The site on this DUF7674 domain-containing protein poses a mixed chemical problem: its helices expose aromatic and aliphatic side chains among lysines and arginines, so a binder meets greasy surface and positive charge side by side. The binder here is a helical minibinder of 63 residues. All structures and effects on binding come from computational prediction, not from laboratory measurement.

Target sequence: MERINEKKASDYLEIQYVEIKEEIHKLSAHKNFAGVFQAIVNHINLLLSTGQIEKIGLKLKLIGWLYRRGNEYVRYIIENLFVRSFEGMKKRCTAEQWIYMYQSIPKNLKNVYQLQNTNCLIQKISL

Starting binder sequence: MELTEEEKERQEDLKEFADEYKDDILKQFGKIGGRSEELKELFEKAKTSEEAFLLLFAIINSN

Here is the predicted structure of the unmutated complex.
């Protein structure tokens, strides 16, 4: 199975993130894949702040699928930009919203998130 | 020449995603309302048509 590169990933994200389609398209055309994911994070935060949490679940599943199918660069950006933004998203949620949000996060991204938190805790203890 | 090789690969990738997450797509789809039978038929046809597949995604994201 051919690995999905950043151009294809951006094309697929553009389809599902229709609300920011033009922004994704422009960022992808300038080969700014990190910018594409920053725009996605900003959009999810907007959906959270306006109470549109029901729109987020399937959008997260696409990103988990891209993490599984993506090449090294796609996986790197998802892991180090997108998953790292989950703490910021959590701070924008009520407890009930975060429970729904967390249930919607694909298992592979949950695993990355939990590992990142475990590594941070271990470092603090080792000081 | 209706589909390039790139368009065929995209269609296969998106069909794989849709097949894997069909239940999640249909759940969000039910929130669109009373045209669900027609949209379910379009979703089943998405296996063979990029146009129907893109229409399905657009409808789902248009809540």

Each variant is built on, and compared with, the best design so far, initially the starting binder.

The first variant combines R10W and R35Y. Binder Arg10, in helix 1, rests against target Tyr12, while loop residue Arg35 has no lasting target contact. The pair is predicted to render the binder less sticky toward the target. No reliable bound arrangement emerges, so contacts cannot show which substitution is responsible.

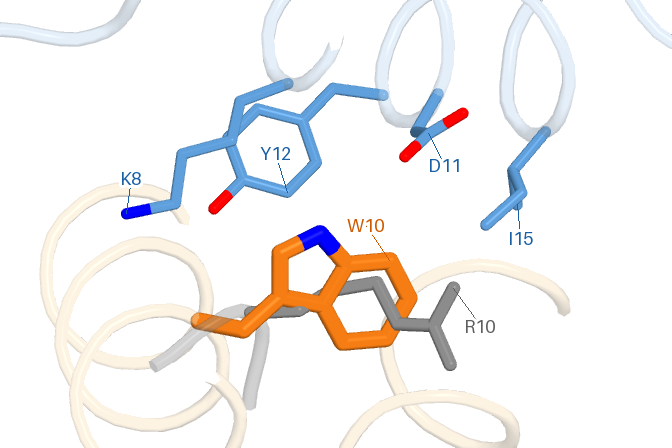
R10W is shown near target Asp11 and Tyr12, with the old side chain gray, the new one orange and target residues blue. Dashes in these pictures mark polar contacts in a single prediction; the text counts only contacts that most of the models share.

D13L and L54F alter two helices. Binder Asp13 hydrogen-bonds to target Tyr12, lies against Tyr12 and Trp65, and forms a salt bridge with Arg69; binder Leu54, in helix 3, touches target Ile15. Predicted binding worsens, and the binder's placement becomes uncertain. Leucine cannot make the aspartate's polar bonds, a plausible cause, although L54F may contribute.

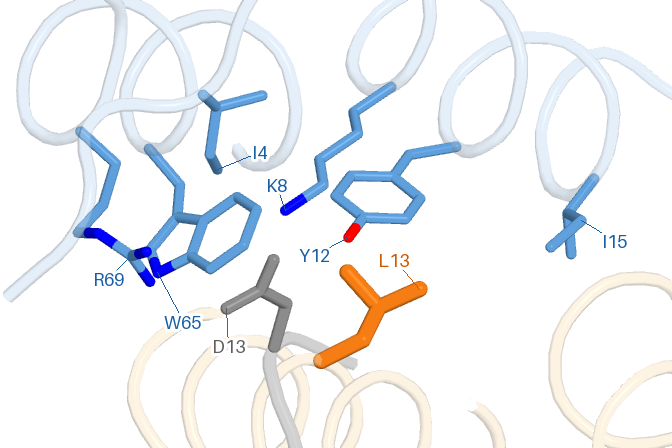
D13L is overlaid on the earlier pose beside target Tyr12, Trp65 and Arg69.

R10W is next paired with F57M, replacing the arginine on target Tyr12 and a helix 3 phenylalanine on target Ile15. The computed effect on binding is unfavorable. The complex is too poorly defined to apportion the loss, though both variants containing Trp10 have this result.

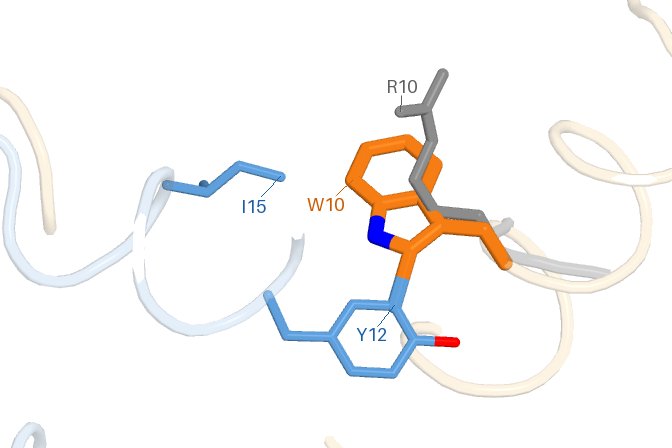
R10W is shown with target Tyr12 and Ile15.

L14H replaces a helix 1 leucine that contacts target Tyr12. The binder is expected to become less sticky, and it finds no dependable position. A polar imidazole probably covers the tyrosine ring less well than leucine does.

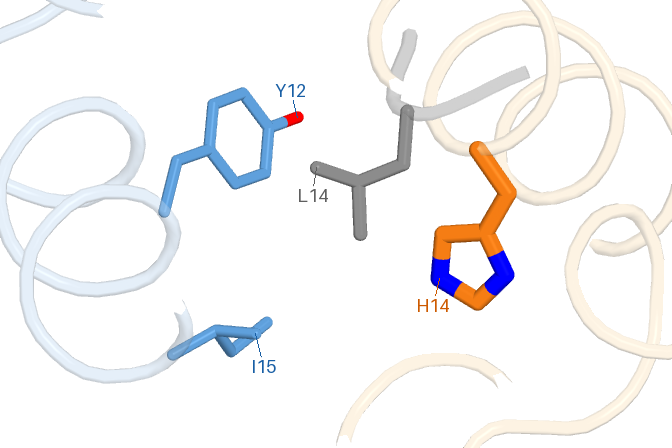
L14H is overlaid on the earlier pose beside target Tyr12 and Ile15.

F17Y and E20G lie further along helix 1. Binder Phe17 sits among target Leu58, Lys61, Leu62 and Trp65, and binder Glu20 pairs with target Arg68. Modelled binding worsens, with no clear docking geometry. Possible costs include a hydroxyl in nonpolar surroundings and a glycine that loosens the helix.

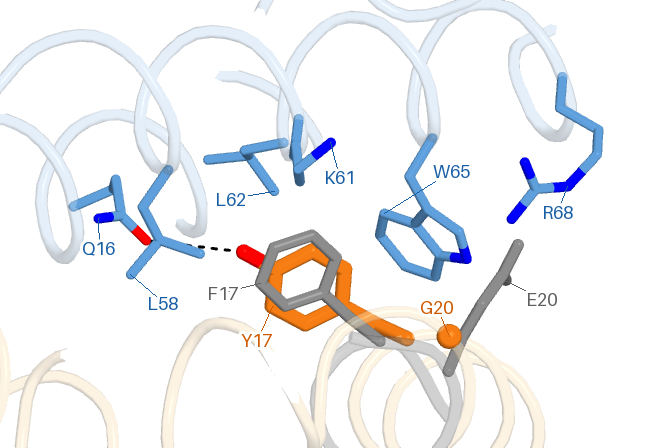
F17Y and E20G are shown with target Leu58, Leu62, Trp65 and Arg68.

E20R and F57L change the glutamate bridging to target Arg68 and the ring on target Ile15. The prediction for binding is unfavorable, and the new contacts cannot be assigned. Repulsion between binder Arg20 and target Arg68 is plausible, but is not separated from the effect of Leu57.

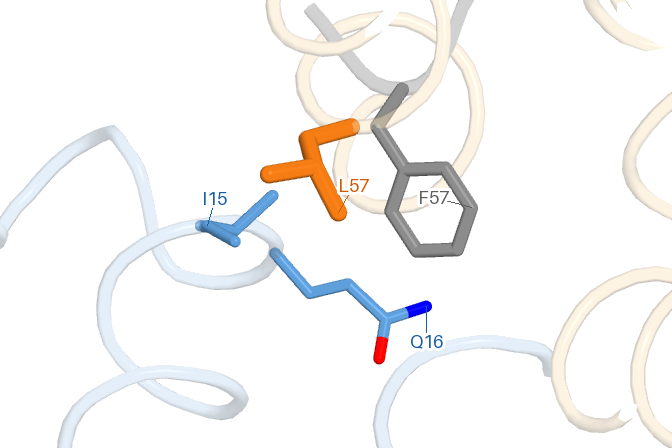
F57L is overlaid on the earlier pose beside target Ile15 and Gln16.

F29I and F57Y replace binder Phe29, a helix 1 residue without a consistent target partner, and Phe57, on target Ile15. Together they are predicted to make the binder far stickier, and this becomes the best design so far. Tyr57 lies against target Gln16, while Ile29 still lacks a steady partner. Elsewhere, binder Phe53 reaches target Ile15, binder Glu16 settles against target Arg69, and binder Gln28 hydrogen-bonds to the backbone of target Glu54. These scattered gains suggest that the helices seat better, though neither substitution can be credited alone.

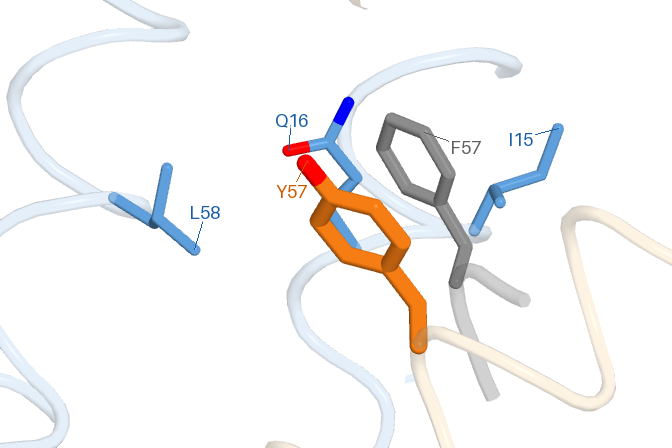
F57Y is shown with target Ile15, Gln16 and Leu58.

L14H is applied to this new background, where binder Leu14 touches both Tyr12 and Ile15 of the target. Predicted binding worsens. His14 keeps Tyr12 but loses Ile15. Binder Asp13 gains a salt bridge to target Lys8 and binder Phe17 a contact with target Leu58, but these apparently do not repay the lost nonpolar cover.

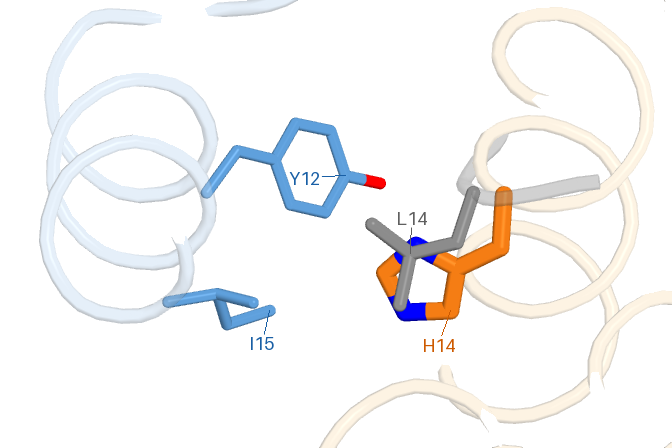
L14H is shown with target Tyr12 and Ile15.

D13V and F17H replace the aspartate that engages target Tyr12, Trp65 and Arg69 and the ring against target Lys61, Leu62 and Trp65. The computed effect on binding is strongly unfavorable, leaving no trustworthy complex. Either change may be mismatched, since a polar position turns greasy and a greasy one turns polar.

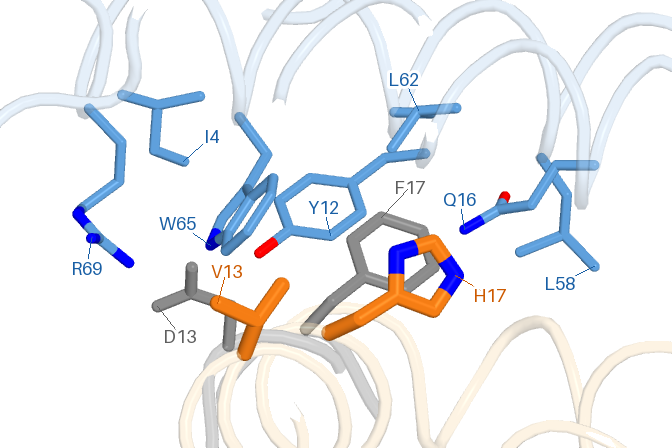
F17H and D13V are overlaid on the earlier pose near target Tyr12, Leu62, Trp65 and Arg69.

D13Y changes the same aspartate, together with N63D at the binder's C-terminus, where Asn63 grazes target Glu54 and Lys55. The binder is predicted to be far less sticky, and its position is unresolved. A bulky neutral ring probably cannot reproduce the carboxylate's bonds, although the added terminal charge may also matter.

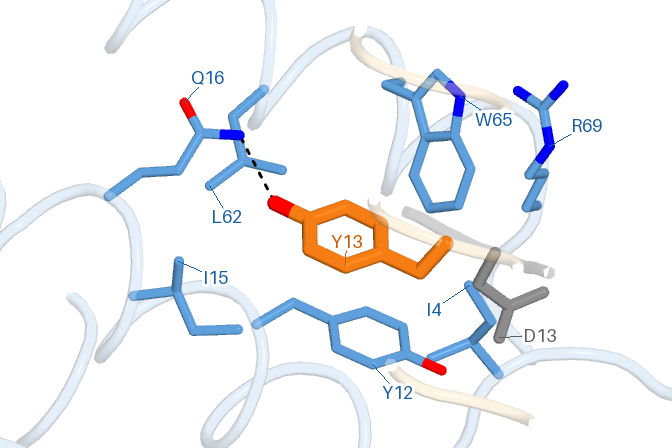
D13Y is shown with target Tyr12, Trp65 and Arg69.

D24E lengthens a helix 1 aspartate that forms a salt bridge with target Lys61. Modelled binding worsens. Glu24 lies against target Leu58 instead, while binder Glu16 loses a bridge to target Arg68 and binder Gln28 loses contact with Leu58. Because the charge is unchanged, side-chain reach is the likely issue.

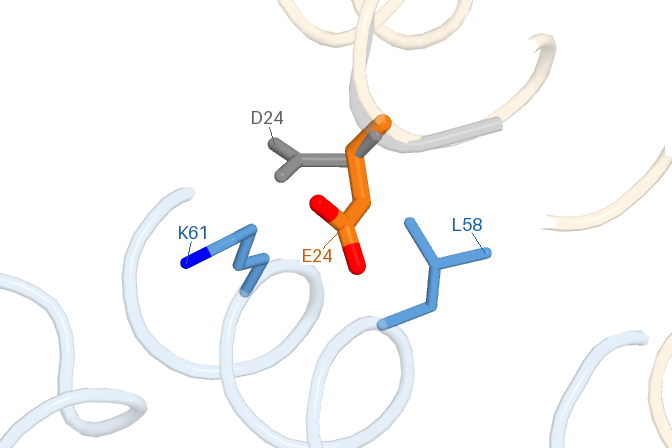
D24E is shown with target Leu58 and Lys61.

L54V and Y57F trim two helix 3 residues that touch target Ile15 and Gln16, respectively. The prediction for binding is favorable, and both are carried forward alongside Ile29. Val54 stays on Ile15 and Phe57 on Gln16, so the contacts do not explain the gain. The tyrosine hydroxyl appears dispensable in this setting.

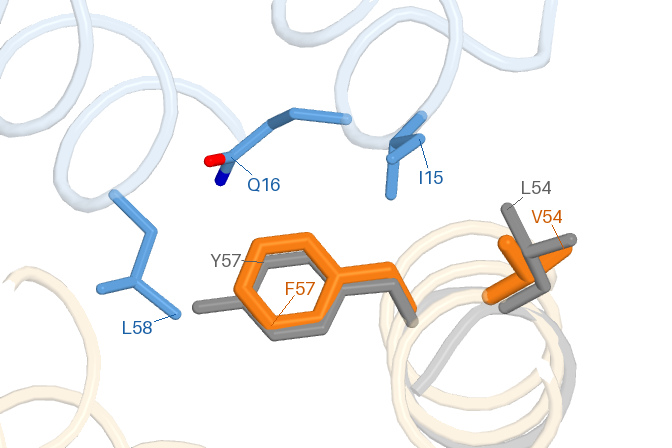
Y57F and L54V are shown with target Ile15, Gln16 and Leu58.

R10K exchanges the arginine on target Tyr12 for another long cation. The binder is predicted to be about as sticky as before, and Arg10 is retained. Lys10 still touches Tyr12 and forms a salt bridge with target Asp11, but it also approaches target Lys7. The attraction and repulsion may cancel.

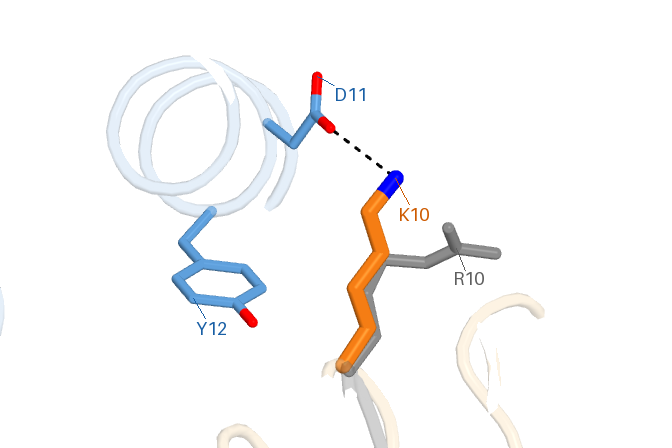
R10K is shown with target Asp11 and Tyr12.

R10L and D13Q neutralize two binder residues on target Tyr12, the second of which also meets Trp65 and Arg69. Predicted binding worsens sharply, with no settled arrangement. Glutamine can hydrogen-bond but cannot form a salt bridge, which may matter, though Leu10 could share responsibility.

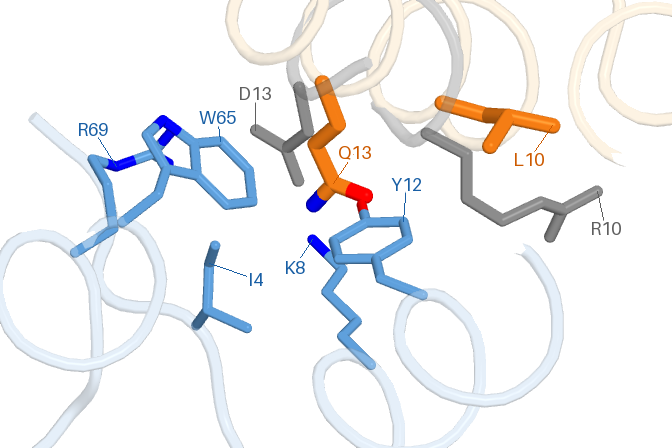
D13Q and R10L are overlaid on the earlier pose near target Lys8, Tyr12, Trp65 and Arg69.

E20N removes the binder charge that pairs with target Arg68. The computed effect on binding is neutral, and Glu20 stays. Asn20 only brushes target Trp65 and Arg68, and binder Glu16 loses its packing against Trp65. This salt bridge therefore seems to contribute little, as is common for exposed ion pairs.

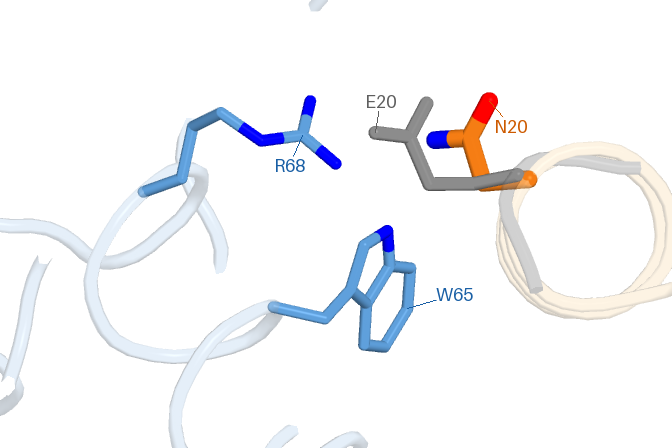
E20N is shown with target Trp65 and Arg68.

E16D and Q28D shorten two helix 1 side chains. Binder Glu16 lies across target Trp65 and Arg69, bridging to the latter, while binder Gln28 skims target Glu54 and Leu58. The binder is expected to be far less sticky and cannot be placed reliably. Asp16 may fall short of Arg69, or Asp28 may repel Glu54; aspartate also tends to weaken helices.

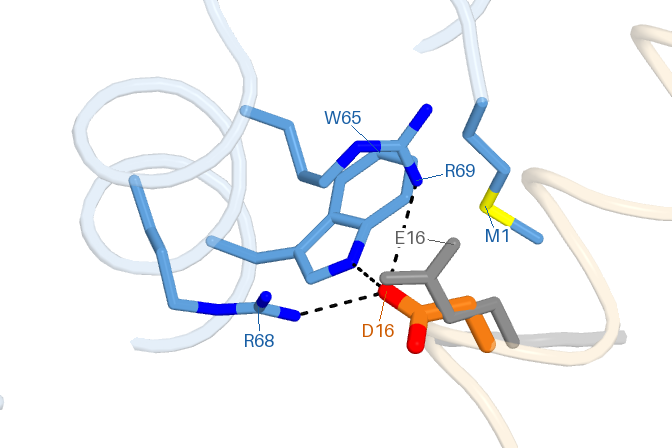
E16D is shown with target Trp65, Arg68 and Arg69.

R10P and S62T replace the arginine on target Tyr12 and a helix 3 serine with no persistent target contact. Modelled binding worsens greatly, and the interface is left undefined. Proline lacks a backbone amide hydrogen and probably disturbs helix 1, though its effect is not isolated.

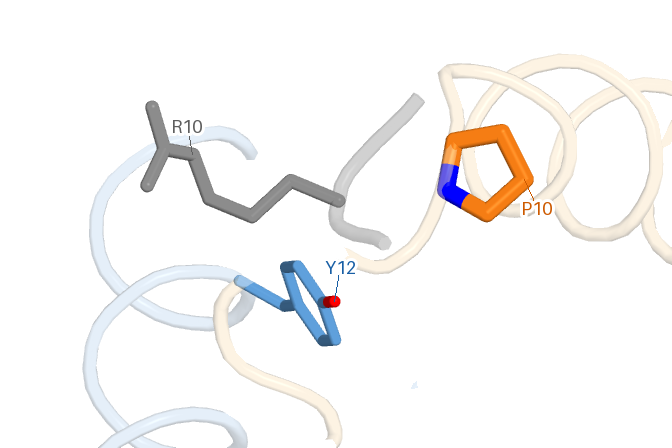
R10P is overlaid on the earlier pose beside target Tyr12.

F57M, on its own, replaces the binder ring now resting on target Gln16. The prediction for binding is favorable, and the substitution is kept. Met57 contacts target Ile15 and Leu58, suggesting that its flexible chain fits between these nonpolar residues. Its earlier loss alongside R10W may reflect the tryptophan or the different background.

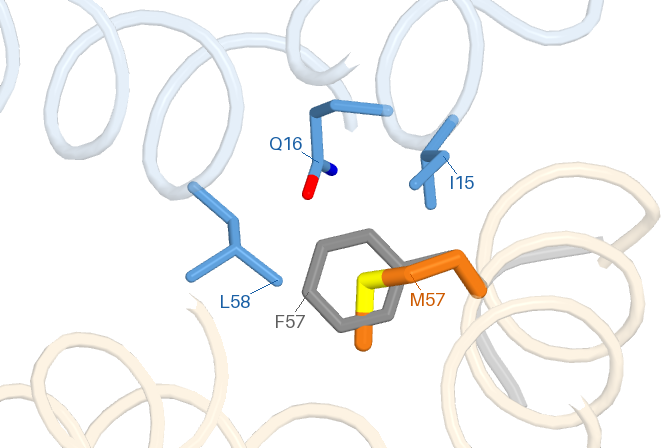
F57M is shown with target Ile15, Gln16 and Leu58.

The best design overall carries F29I, L54V and F57M. It is predicted to bind far better than the starting binder, through a confidently modelled interface.

Final binder sequence: MELTEEEKERQEDLKEFADEYKDDILKQIGKIGGRSEELKELFEKAKTSEEAFVLLMAIINSN

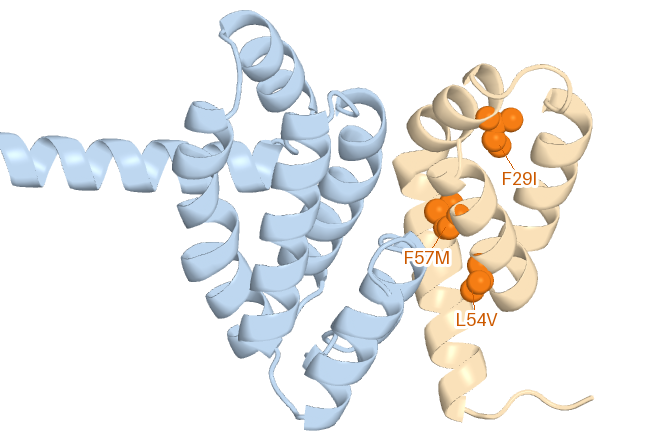
The whole final complex shows the target in pale blue and the binder in pale orange, with side chains that differ from the start as orange spheres.

The predictions favor a binder whose helix 1 combines nonpolar cover with well-placed acids. Binder Leu14 covers target Tyr12 and Ile15, while binder Phe17, Tyr21 and Ile25 cover the patch formed by target Leu58, Lys61, Leu62 and Trp65. Binder Asp13 links target Lys8, Tyr12 and Arg69, binder Glu16 engages target Trp65, Arg68 and Arg69, and binder Asp24 has the reach for target Lys61. Binder position 10 accepts arginine or lysine, and position 20 tolerates neutral asparagine. On helix 3, the favored set is Phe53, Val54 and a flexible Met57 around target Ile15, with binder Asn61 supplying hydrogen bonds. Ile29 accompanies these away from the interface, although neither it nor Val54 is tested alone.

The predictions disfavor histidine at binder position 14 and a longer acid at 24. Paired substitutions, whose evidence is less direct, also argue against replacing Asp13, shortening Glu16, adding polarity at 17, placing glycine or arginine at 20, and placing tryptophan, leucine or proline at 10.